An antibody Fv against a Mesorhizobium DUF3310 protein

An arginine on one of the target's helices sits where the antibody's heavy and light chains both reach it. The target is a DUF3310 domain-containing protein from an unclassified Mesorhizobium, possibly just one domain of it. Nothing here comes from the bench: every structure and every outcome is computed.

Target sequence: MTSKQESKWTAFAAKVAAHIRDYVIPQYGDEGEEPAQEYDARDCVEQSKRYLARFGKSQRPGEEHRDLLKAAHWIQKAFDRLPEKRNG

Starting Fv: VH: EVQLVESGGGVVQPGGSLRLSCVASGFTFSNSSMNWVRQAPGKGLEWVAFVKRGEKKKYYAESVRGRFTISRDDSKNTVFLQMDSLRPEDTAIYYCAKEPEFVPYTGPLYFLDHWGQGTLVTVSS VL: QSALTQPASVSGSPGQSITISCTGTTSNLGDENDVSWYQQHPGKAPKAIIFDDSMRPSGISNRFSGSKFGNTASLTISGLQAEDEADYYCAAHLPNFRWLFGGGTKVTVL

Here is the predicted structure of the unmutated complex.
Amino acid sequence: MTSKQESKWTAFAAKVAAHIRDYVIPQYGDEGEEPAQEYDARDCVEQSKRYLARFGKSQRPGEEHRDLLKAAHWIQKAFDRLPEKRNG
Amino acid sequence: EVQLVESGGGVVQPGGSLRLSCVASGFTFSNSSMNWVRQAPGKGLEWVAFVKRGEKKKYYAESVRGRFTISRDDSKNTVFLQMDSLRPEDTAIYYCAKEPEFVPYTGPLYFLDHWGQGTLVTVSS
Amino acid sequence: QSALTQPASVSGSPGQSITISCTGTTSNLGDENDVSWYQQHPGKAPKAIIFDDSMRPSGISNRFSGSKFGNTASLTISGLQAEDEADYYCAAHLPNFRWLFGGGTKVTVL
């Protein structure tokens, strides 16, 4: 049985995936094609901060959700690009 | 009172080289990304090169890639543009421009908040 | 690399409002591309007047306003004054820390 917290994360992750499919890939391409593939983890964190800083500056429906989805996507990119995960 | 002062412009023949300097004051230079932007006589603005704050990441316009090299010396508050294999179409006023100092809470702001007065480069026979 | 599209010139009478358009594509002037605007008087360096699509740097009159819809950014100058006569450039921030400028618009005050 999945906890309430895990279920909420799964629902959120589905929204991030839909954002990637519907906006990111059509505009910039997939992994291996996108312009930002040269970004390191620090660059990706900076992009996440950029979208978090925009949060609350909009009055249009859905813009706050979109900023959070963008920030989450950049956090995932930053996580995957960390240089220290090979000790073991 | 942010100031950016370019120097090193002049007249050079095609195929020649020049090195531009931009000395900065009035802000924490090491915390700002720096750009060169040029303007041919009677023409518009064209971005040329970028060097990131605190790092060695550098990017160039396709028209200058392989010929120009941007660099920075944070101990001297100076950004440089080494221009090699110069062509007549490189004739322009070259401006040094800064991005805002990085602020961790608000993330990066992407605009050129201060510009120097420019230095003229003329490439002609 | 193509410039963003701006009208070559725009004119207006003192006290009127004028709008300068700046059009790109979904990949260079979309939701992800922060737009800034620069004013350049003859013989002078450019000066930032709008950043982050619609924000004004300190010291810039509220007669200048910016907006972005779809792939078009707009600069509006209200209460047009003689000192507003200048060239105006839009710029979009691109991936990998690159910049793309518009071709520039000469504003004439009649």

Numbering runs sequentially along each chain. H: and L: mark the antibody's heavy and light chains, and residues without a prefix belong to the target.

Our arginine is Arg50. At the start, H:Pro108 and H:Tyr110 lie against it, L:Asp34 pairs with its charge, and L:Glu32 makes a backbone hydrogen bond with it. Nearby, the basic H:Lys52, H:Arg53 and H:Lys57 of CDR-H2 meet an acidic patch of Asp40, Asp43 and Glu46, while CDR-L3 rests on Pro35 and Tyr39. We compare each variant with the working design, the best so far, beginning with this one.

Is L:S54E good or bad news for predicted binding? Neither: it stays about level. L:Ser54, in CDR-L2, has no lasting contact with the target. The longer glutamate reaches Ser58 and forms a hydrogen bond, but a polar contact at the rim may be worth little more than the water it replaces. The starting design stays.

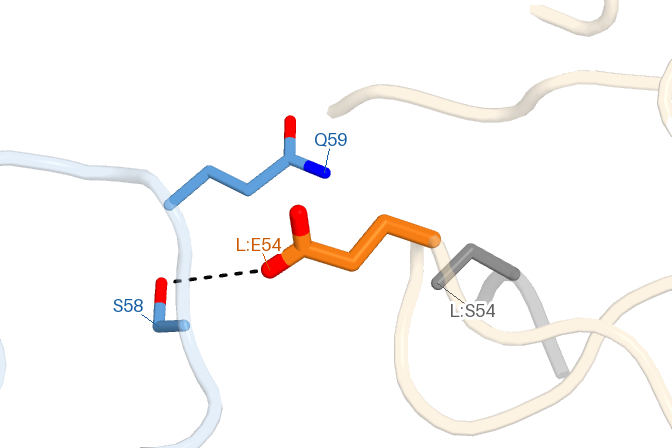
L:S54E beside Ser58 and Gln59, with the old side chain gray, the new one orange and target residues blue. Throughout, dashed lines are the polar contacts of just the one model drawn; some don't hold up in repeat predictions, and the text doesn't count them.

How would you characterise the effect of H:P108R? Predicted binding is greatly impaired. This CDR-H3 proline lies against Glu46 and Arg50, and with arginine the complex cannot be modelled reliably. A long, positive side chain probably fits poorly beside Arg50, and the loop also loses a stiffening ring. We leave it behind.

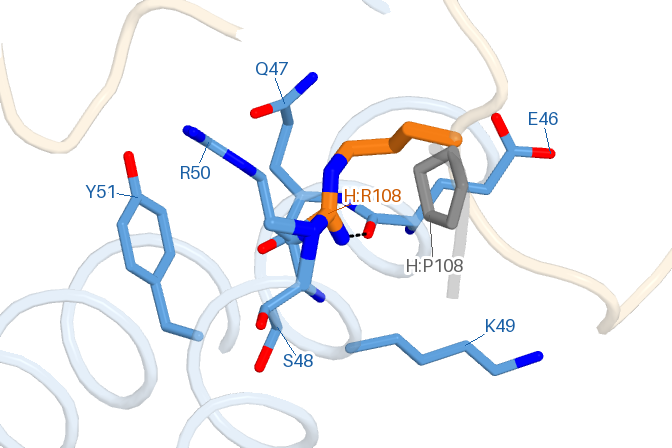
H:P108R with the target stretch from Glu46 to Tyr51.

Would you class H:P104F with L:N96D as raising affinity, lowering it, or neutral? The prediction is much lower affinity. H:Pro104 in CDR-H3 only grazes Lys49, while L:Asn96 in CDR-L3 hydrogen-bonds to the backbone of Pro35 and uses its own backbone to bond with Tyr39. The variant finds no dependable placement. Aspartate cannot donate a side-chain hydrogen bond as asparagine does, and phenylalanine adds bulk, so either could be responsible. Neither is kept.

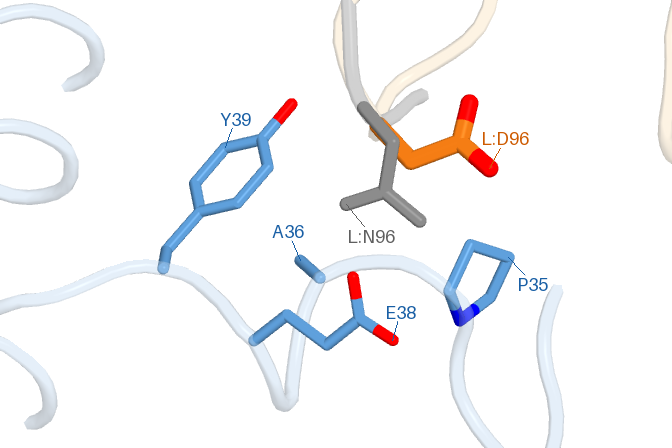
L:N96D near Pro35, Ala36, Glu38 and Tyr39.

Is the variant with L:D31Y and L:E32T predicted to be the better binder? No, it is predicted to be far worse. Both acids sit in CDR-L1. L:Asp31 forms salt bridges with Arg54 and Lys70; L:Glu32 pairs with Lys70, nestles against Tyr28 and Tyr51, and hydrogen-bonds to the latter. Without them, the binding mode is uncertain. Removing negative charge from opposite a basic surface is a likely cause, though we cannot divide the blame. The acids stay.

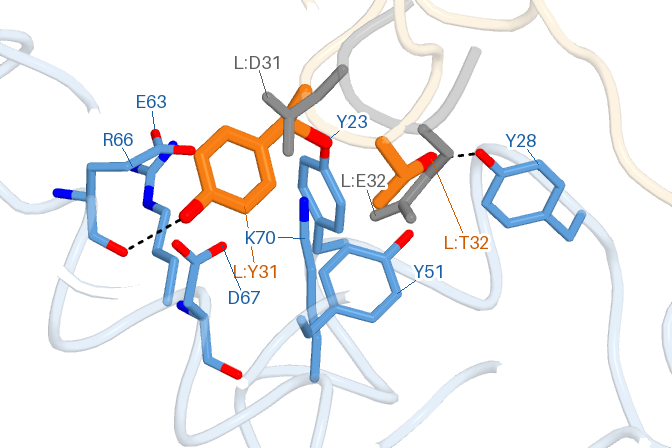
L:D31Y and L:E32T among Tyr28, Tyr51, Arg66 and Lys70.

What news does L:E32F bring on its own? Bad news: predicted binding falls steeply, and no trustworthy complex emerges. An aromatic ring might seem at home between tyrosines, but it can replace neither glutamate's hydrogen bond to Tyr51 nor its salt bridge to Lys70. The position appears to need a polar, charged tip as well as packing, so we retain L:Glu32.

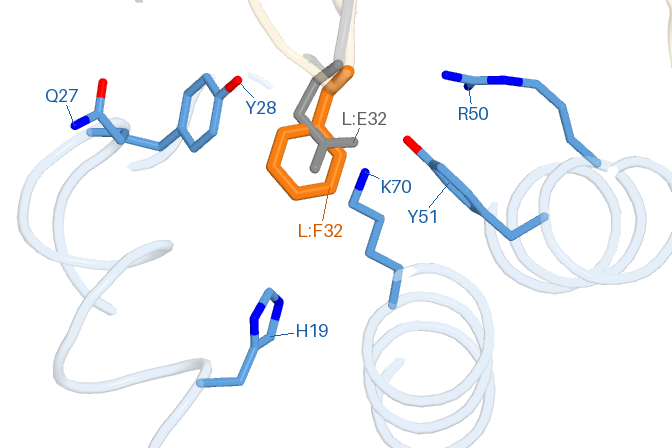
L:E32F with Tyr28, Arg50, Tyr51 and Lys70.

How should we describe H:S33A together with H:E55G? Predicted binding is essentially unchanged. These positions, in CDR-H1 and CDR-H2 respectively, have no stable hold on the target before or after. Elsewhere, H:Lys57 gains a hydrogen bond to the backbone of Glu38, while H:Phe102 comes away from Glu46. The pair is tolerated but not adopted.

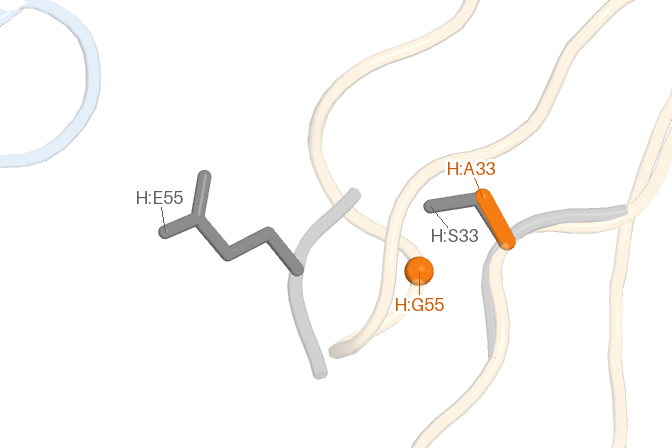
H:E55G and H:S33A, with the old binder laid onto the new pose and no target residue close enough to draw.

Is H:P108A affinity-enhancing, affinity-reducing or neutral? It is predicted to reduce affinity, plainly though less severely than arginine did. The proline's contacts with Glu46 and Arg50 give way to an uncertain placement. Alanine is small and uncharged, so crowding and repulsion cannot be the whole story here. The ring's own packing, or its restraint of the loop, probably matters, and proline remains.

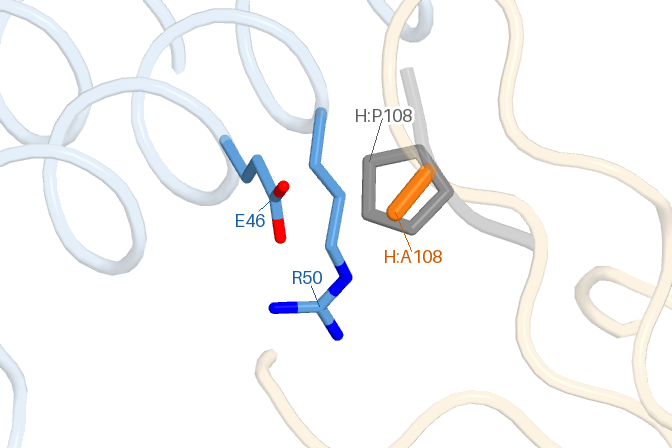
H:P108A beside Glu46 and Arg50.

Do we expect a better binder from H:E55Q? No, the prediction is comparable. Removing a negative charge near the target's acidic patch could help in principle, but neither glutamate nor glutamine engages the target consistently. This agrees with the tolerance of glycine here. The working design is unchanged.

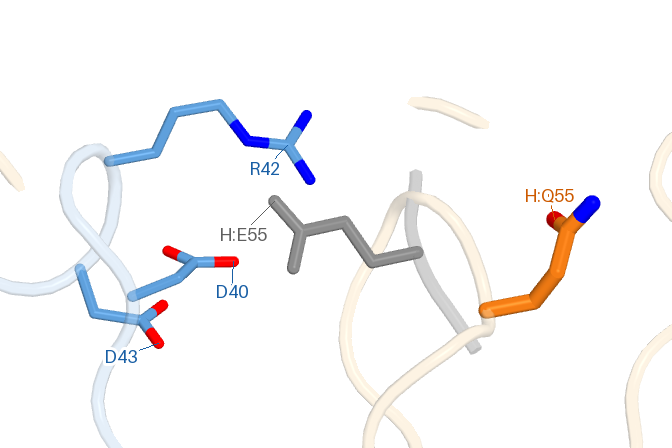
H:E55Q with Asp40, Arg42 and Asp43.

And what is the news for H:P104D combined with L:S54E? Good news: predicted binding rises. Where proline merely brushed Lys49, H:Asp104 forms a salt bridge with it. L:Glu54 now lies against Ser58, hydrogen-bonds to it and to the backbone of Gln59, and pairs with Arg60. L:Asp31 also picks up contact with Tyr23.

Since L:S54E alone was neutral, the aspartate seems needed for the gain. Yet the glutamate does more here than it did alone, so they may cooperate. Both enter the working design.

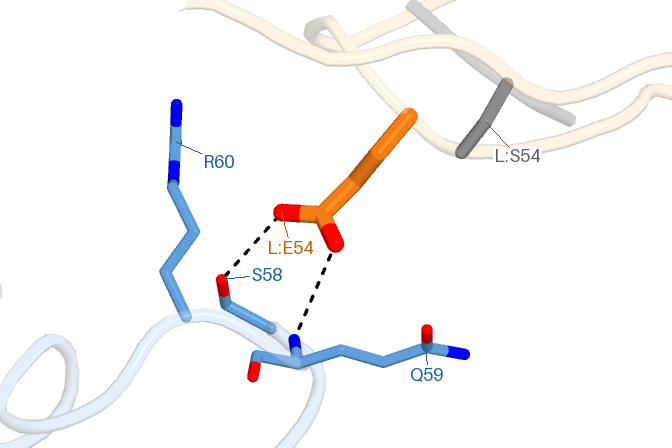
L:S54E with Ser58, Gln59 and Arg60.

How would you sum up L:D34R with L:D52Y? Binding is predicted to be severely impaired. In the working design, L:Asp34 of CDR-L1 forms salt bridges with Arg50 and Arg54, and L:Asp52 of CDR-L2 lightly touches Arg54. The variant has no convincing docked arrangement. An arginine facing arginines is the natural suspect, but the bulky tyrosine may contribute. Both are discarded.

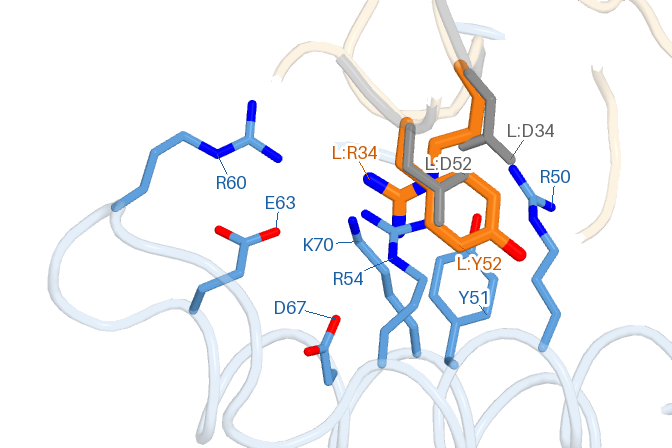
L:D34R and L:D52Y near Arg50 and Arg54, with the variant laid onto the earlier design's pose.

Where do H:Y110L and L:N96D together belong: enhancing, reducing or neutral? Strongly reducing, by prediction. Leucine still lies against Arg50 but lacks the CDR-H3 tyrosine's hydrogen bond to Gln47. L:Asp96 touches Pro35 without the asparagine's bonds to Pro35 and Tyr39, and L:Glu32 loses backbone bonds with Gln27 and Arg50. New contacts, from H:Thr106 to Ala53 and from the backbone of L:Pro95 to Tyr39, apparently fail to compensate. We keep neither, although L:N96D has only appeared in company and its own effect is unknown.

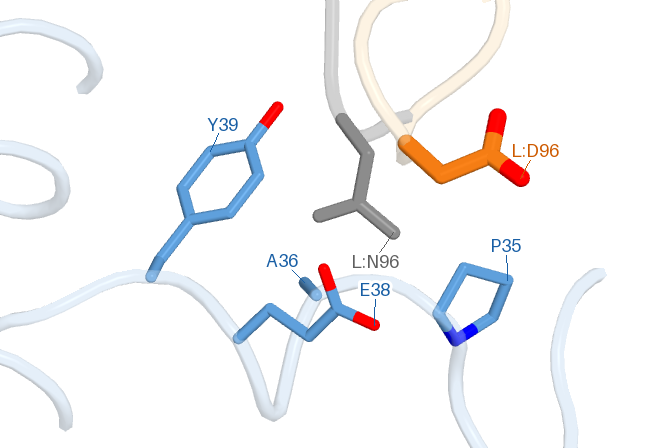
L:N96D alongside Pro35, Ala36, Glu38 and Tyr39.

Does H:F102L with L:N33L give the better predicted binder? No, a much worse one. H:Phe102 in CDR-H3 rests against Glu46, and L:Asn33 in CDR-L1 hydrogen-bonds to Gln27 and Tyr28. Leucine offers neither the flat ring of the first nor the amide of the second, and the complex becomes too uncertain to read. Either loss could matter, so both original residues stay.

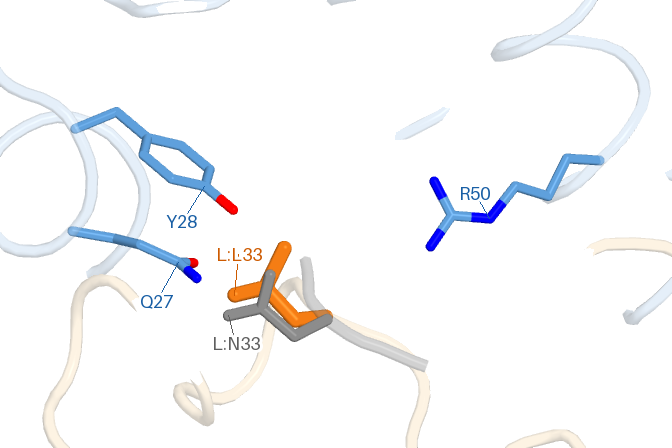
L:N33L near Gln27, Tyr28 and Arg50, with the variant laid onto the earlier design's pose.

Is H:Y110I welcome or unwelcome news? Unwelcome: predicted binding suffers. Like leucine, isoleucine keeps contact with Arg50 and gives up the bond to Gln47. H:Pro108 also loses its contact with Arg50, and L:Glu32 its hydrogen bonds with Arg50 and Tyr51. With only one mutation involved, we can infer that the tyrosine helps organise both chains around this arginine. It stays.

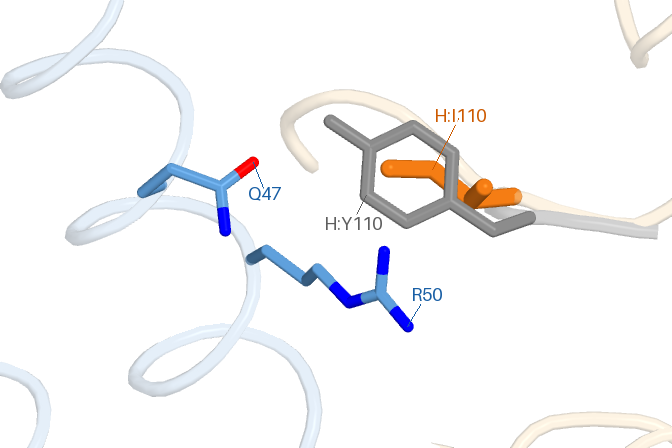
H:Y110I with Gln47 and Arg50.

How would you characterise L:P95L? Predicted binding improves. In CDR-L3, leucine preserves the proline's packing against Tyr28 and Pro35 and adds a backbone-to-backbone hydrogen bond with Ala36. Proline has no backbone NH and restricts the chain's shape, so replacing it plausibly allows this closer pairing.

The neighbours adjust too. L:Asp31 and L:Glu32 gain backbone bonds with Tyr28, and L:Glu32 bonds to Trp74, while contacts from H:Tyr59 to Glu38, L:Thr26 to Gln27 and L:Asp31 to Tyr23 disappear. L:Leu95 joins the working design.

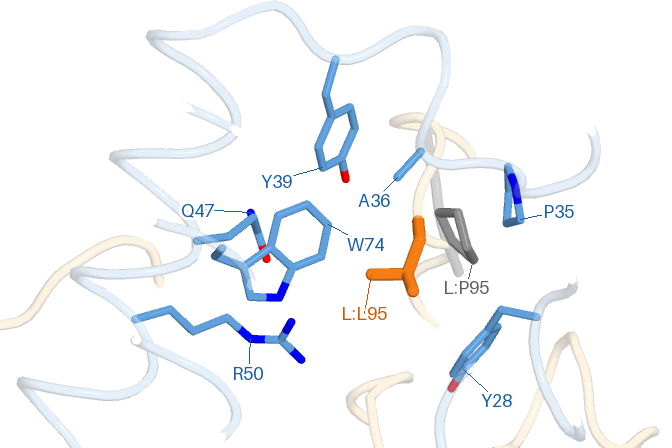
L:P95L with Tyr28, Pro35, Ala36 and Tyr39.

Should H:G107R with L:G30D be classed as enhancing, reducing or neutral? Predicted affinity is sharply reduced. H:Gly107 in CDR-H3 skims Lys49, Arg50 and Ala53; the arginine presses on Lys49 and Ala53, and the salt bridge from H:Asp104 to Lys49 is lost. In CDR-L1, L:Gly30 skims Gln27 and Tyr28, whereas aspartate only brushes Gln27. L:Asp31 trades its backbone bonds with those residues for bonds with Arg54. Added positive charge beside Lys49 or a reshaped CDR-L1 could explain the drop, and both glycines remain.

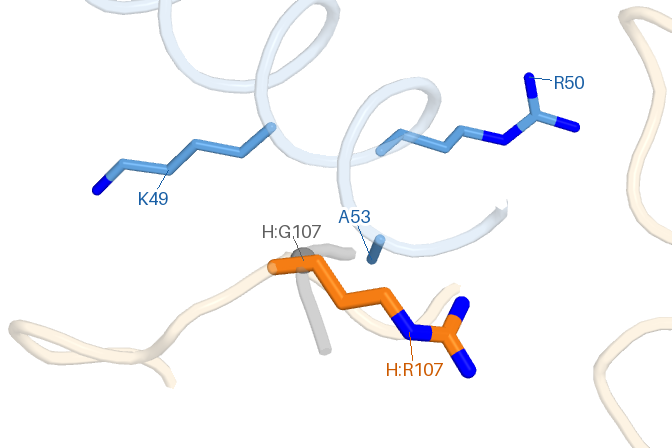
H:G107R against Lys49, Arg50 and Ala53.

Is the combination of H:Y110I and L:G30N expected to bind better? No, far worse. Isoleucine again touches Arg50 without bonding to Gln47. L:Asn30 packs against Gln27 and Tyr28 and hydrogen-bonds to both, but L:Asp31 loses its backbone bonds with them, as does L:Glu32 with Tyr28. Fresh heavy-chain contacts with Glu38, Lys49 and Arg50 do not rescue the variant. H:Y110I already hurt an earlier design, so we cannot assign the whole loss to asparagine, which may simply displace useful bonds. Neither is carried forward.

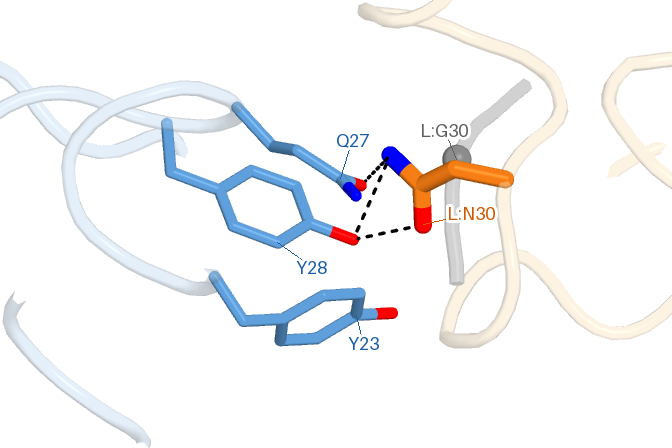
L:G30N with Tyr23, Gln27 and Tyr28.

What news comes from L:N28D with L:D52Q? Good news: predicted binding goes up. L:Asn28 in CDR-L1 has no persistent target contact, and nor does its replacement. L:Asp52, which by now forms a salt bridge with Arg54, becomes a glutamine that packs against it. These contacts do not explain the gain, and neither mutation is tested alone. Both are kept.

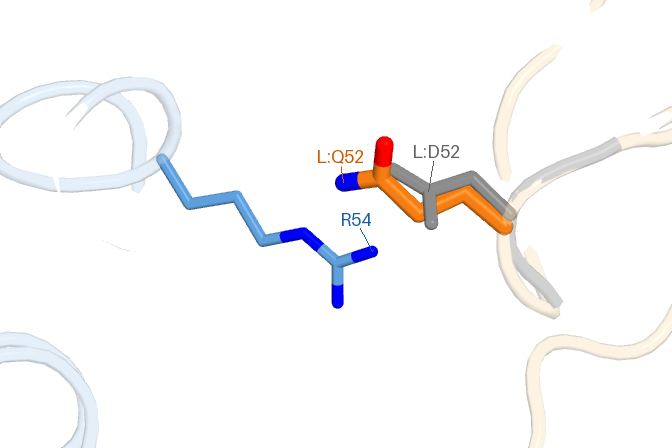
L:D52Q beside Arg54.

That variant is the best overall. It carries H:P104D, L:N28D, L:D52Q, L:S54E and L:P95L, and is predicted to bind far better than the starting Fv, with a confidently modelled interface.

Final Fv: VH: EVQLVESGGGVVQPGGSLRLSCVASGFTFSNSSMNWVRQAPGKGLEWVAFVKRGEKKKYYAESVRGRFTISRDDSKNTVFLQMDSLRPEDTAIYYCAKEPEFVDYTGPLYFLDHWGQGTLVTVSS VL: QSALTQPASVSGSPGQSITISCTGTTSDLGDENDVSWYQQHPGKAPKAIIFQDEMRPSGISNRFSGSKFGNTASLTISGLQAEDEADYYCAAHLLNFRWLFGGGTKVTVL

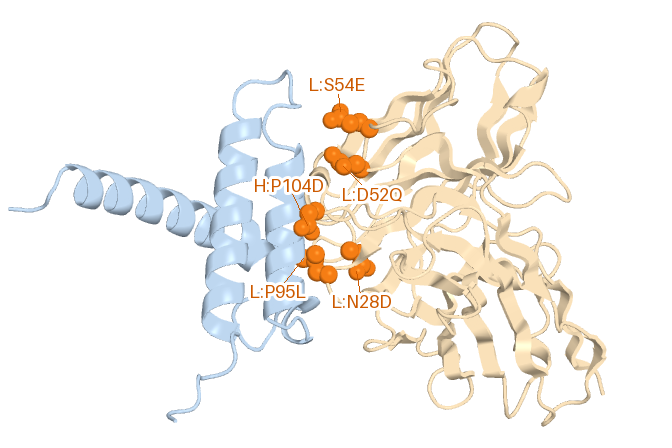
The whole final complex, with the target pale blue, the binder pale orange and the side chains that differ from the start as orange spheres.

So what does this target want? The predictions favor a binder that surrounds Arg50 with a proline ring at H:108, a tyrosine at H:110 that also reaches Gln47, and an acid at L:34 shared with Arg54. They favor glutamate at L:32, packing against Tyr28 and Tyr51 and hydrogen-bonding to Tyr51 and Trp74, with L:Asp31 facing Arg66 and Lys70 and L:Asn33 bonding to Tyr28.

Along the edges, they favor an acid at H:104 for Lys49, and leucine at L:95, which packs on Tyr28 and Pro35 while its backbone meets Ala36. The basic residues at H:52, H:53 and H:57 stay paired with the acidic patch, and H:Phe102 and L:Phe97 supply aromatic packing, though none of these is tested alone. H:33 and H:55 appear permissive.

The predictions discourage replacing H:Pro108, putting an aliphatic residue at H:110, or putting phenylalanine at L:32. With less certainty, because the mutations came in pairs, they also discourage arginines facing Lys49, Arg50 and Arg54, aspartate at L:96, and replacing the glycines at H:107 and L:30.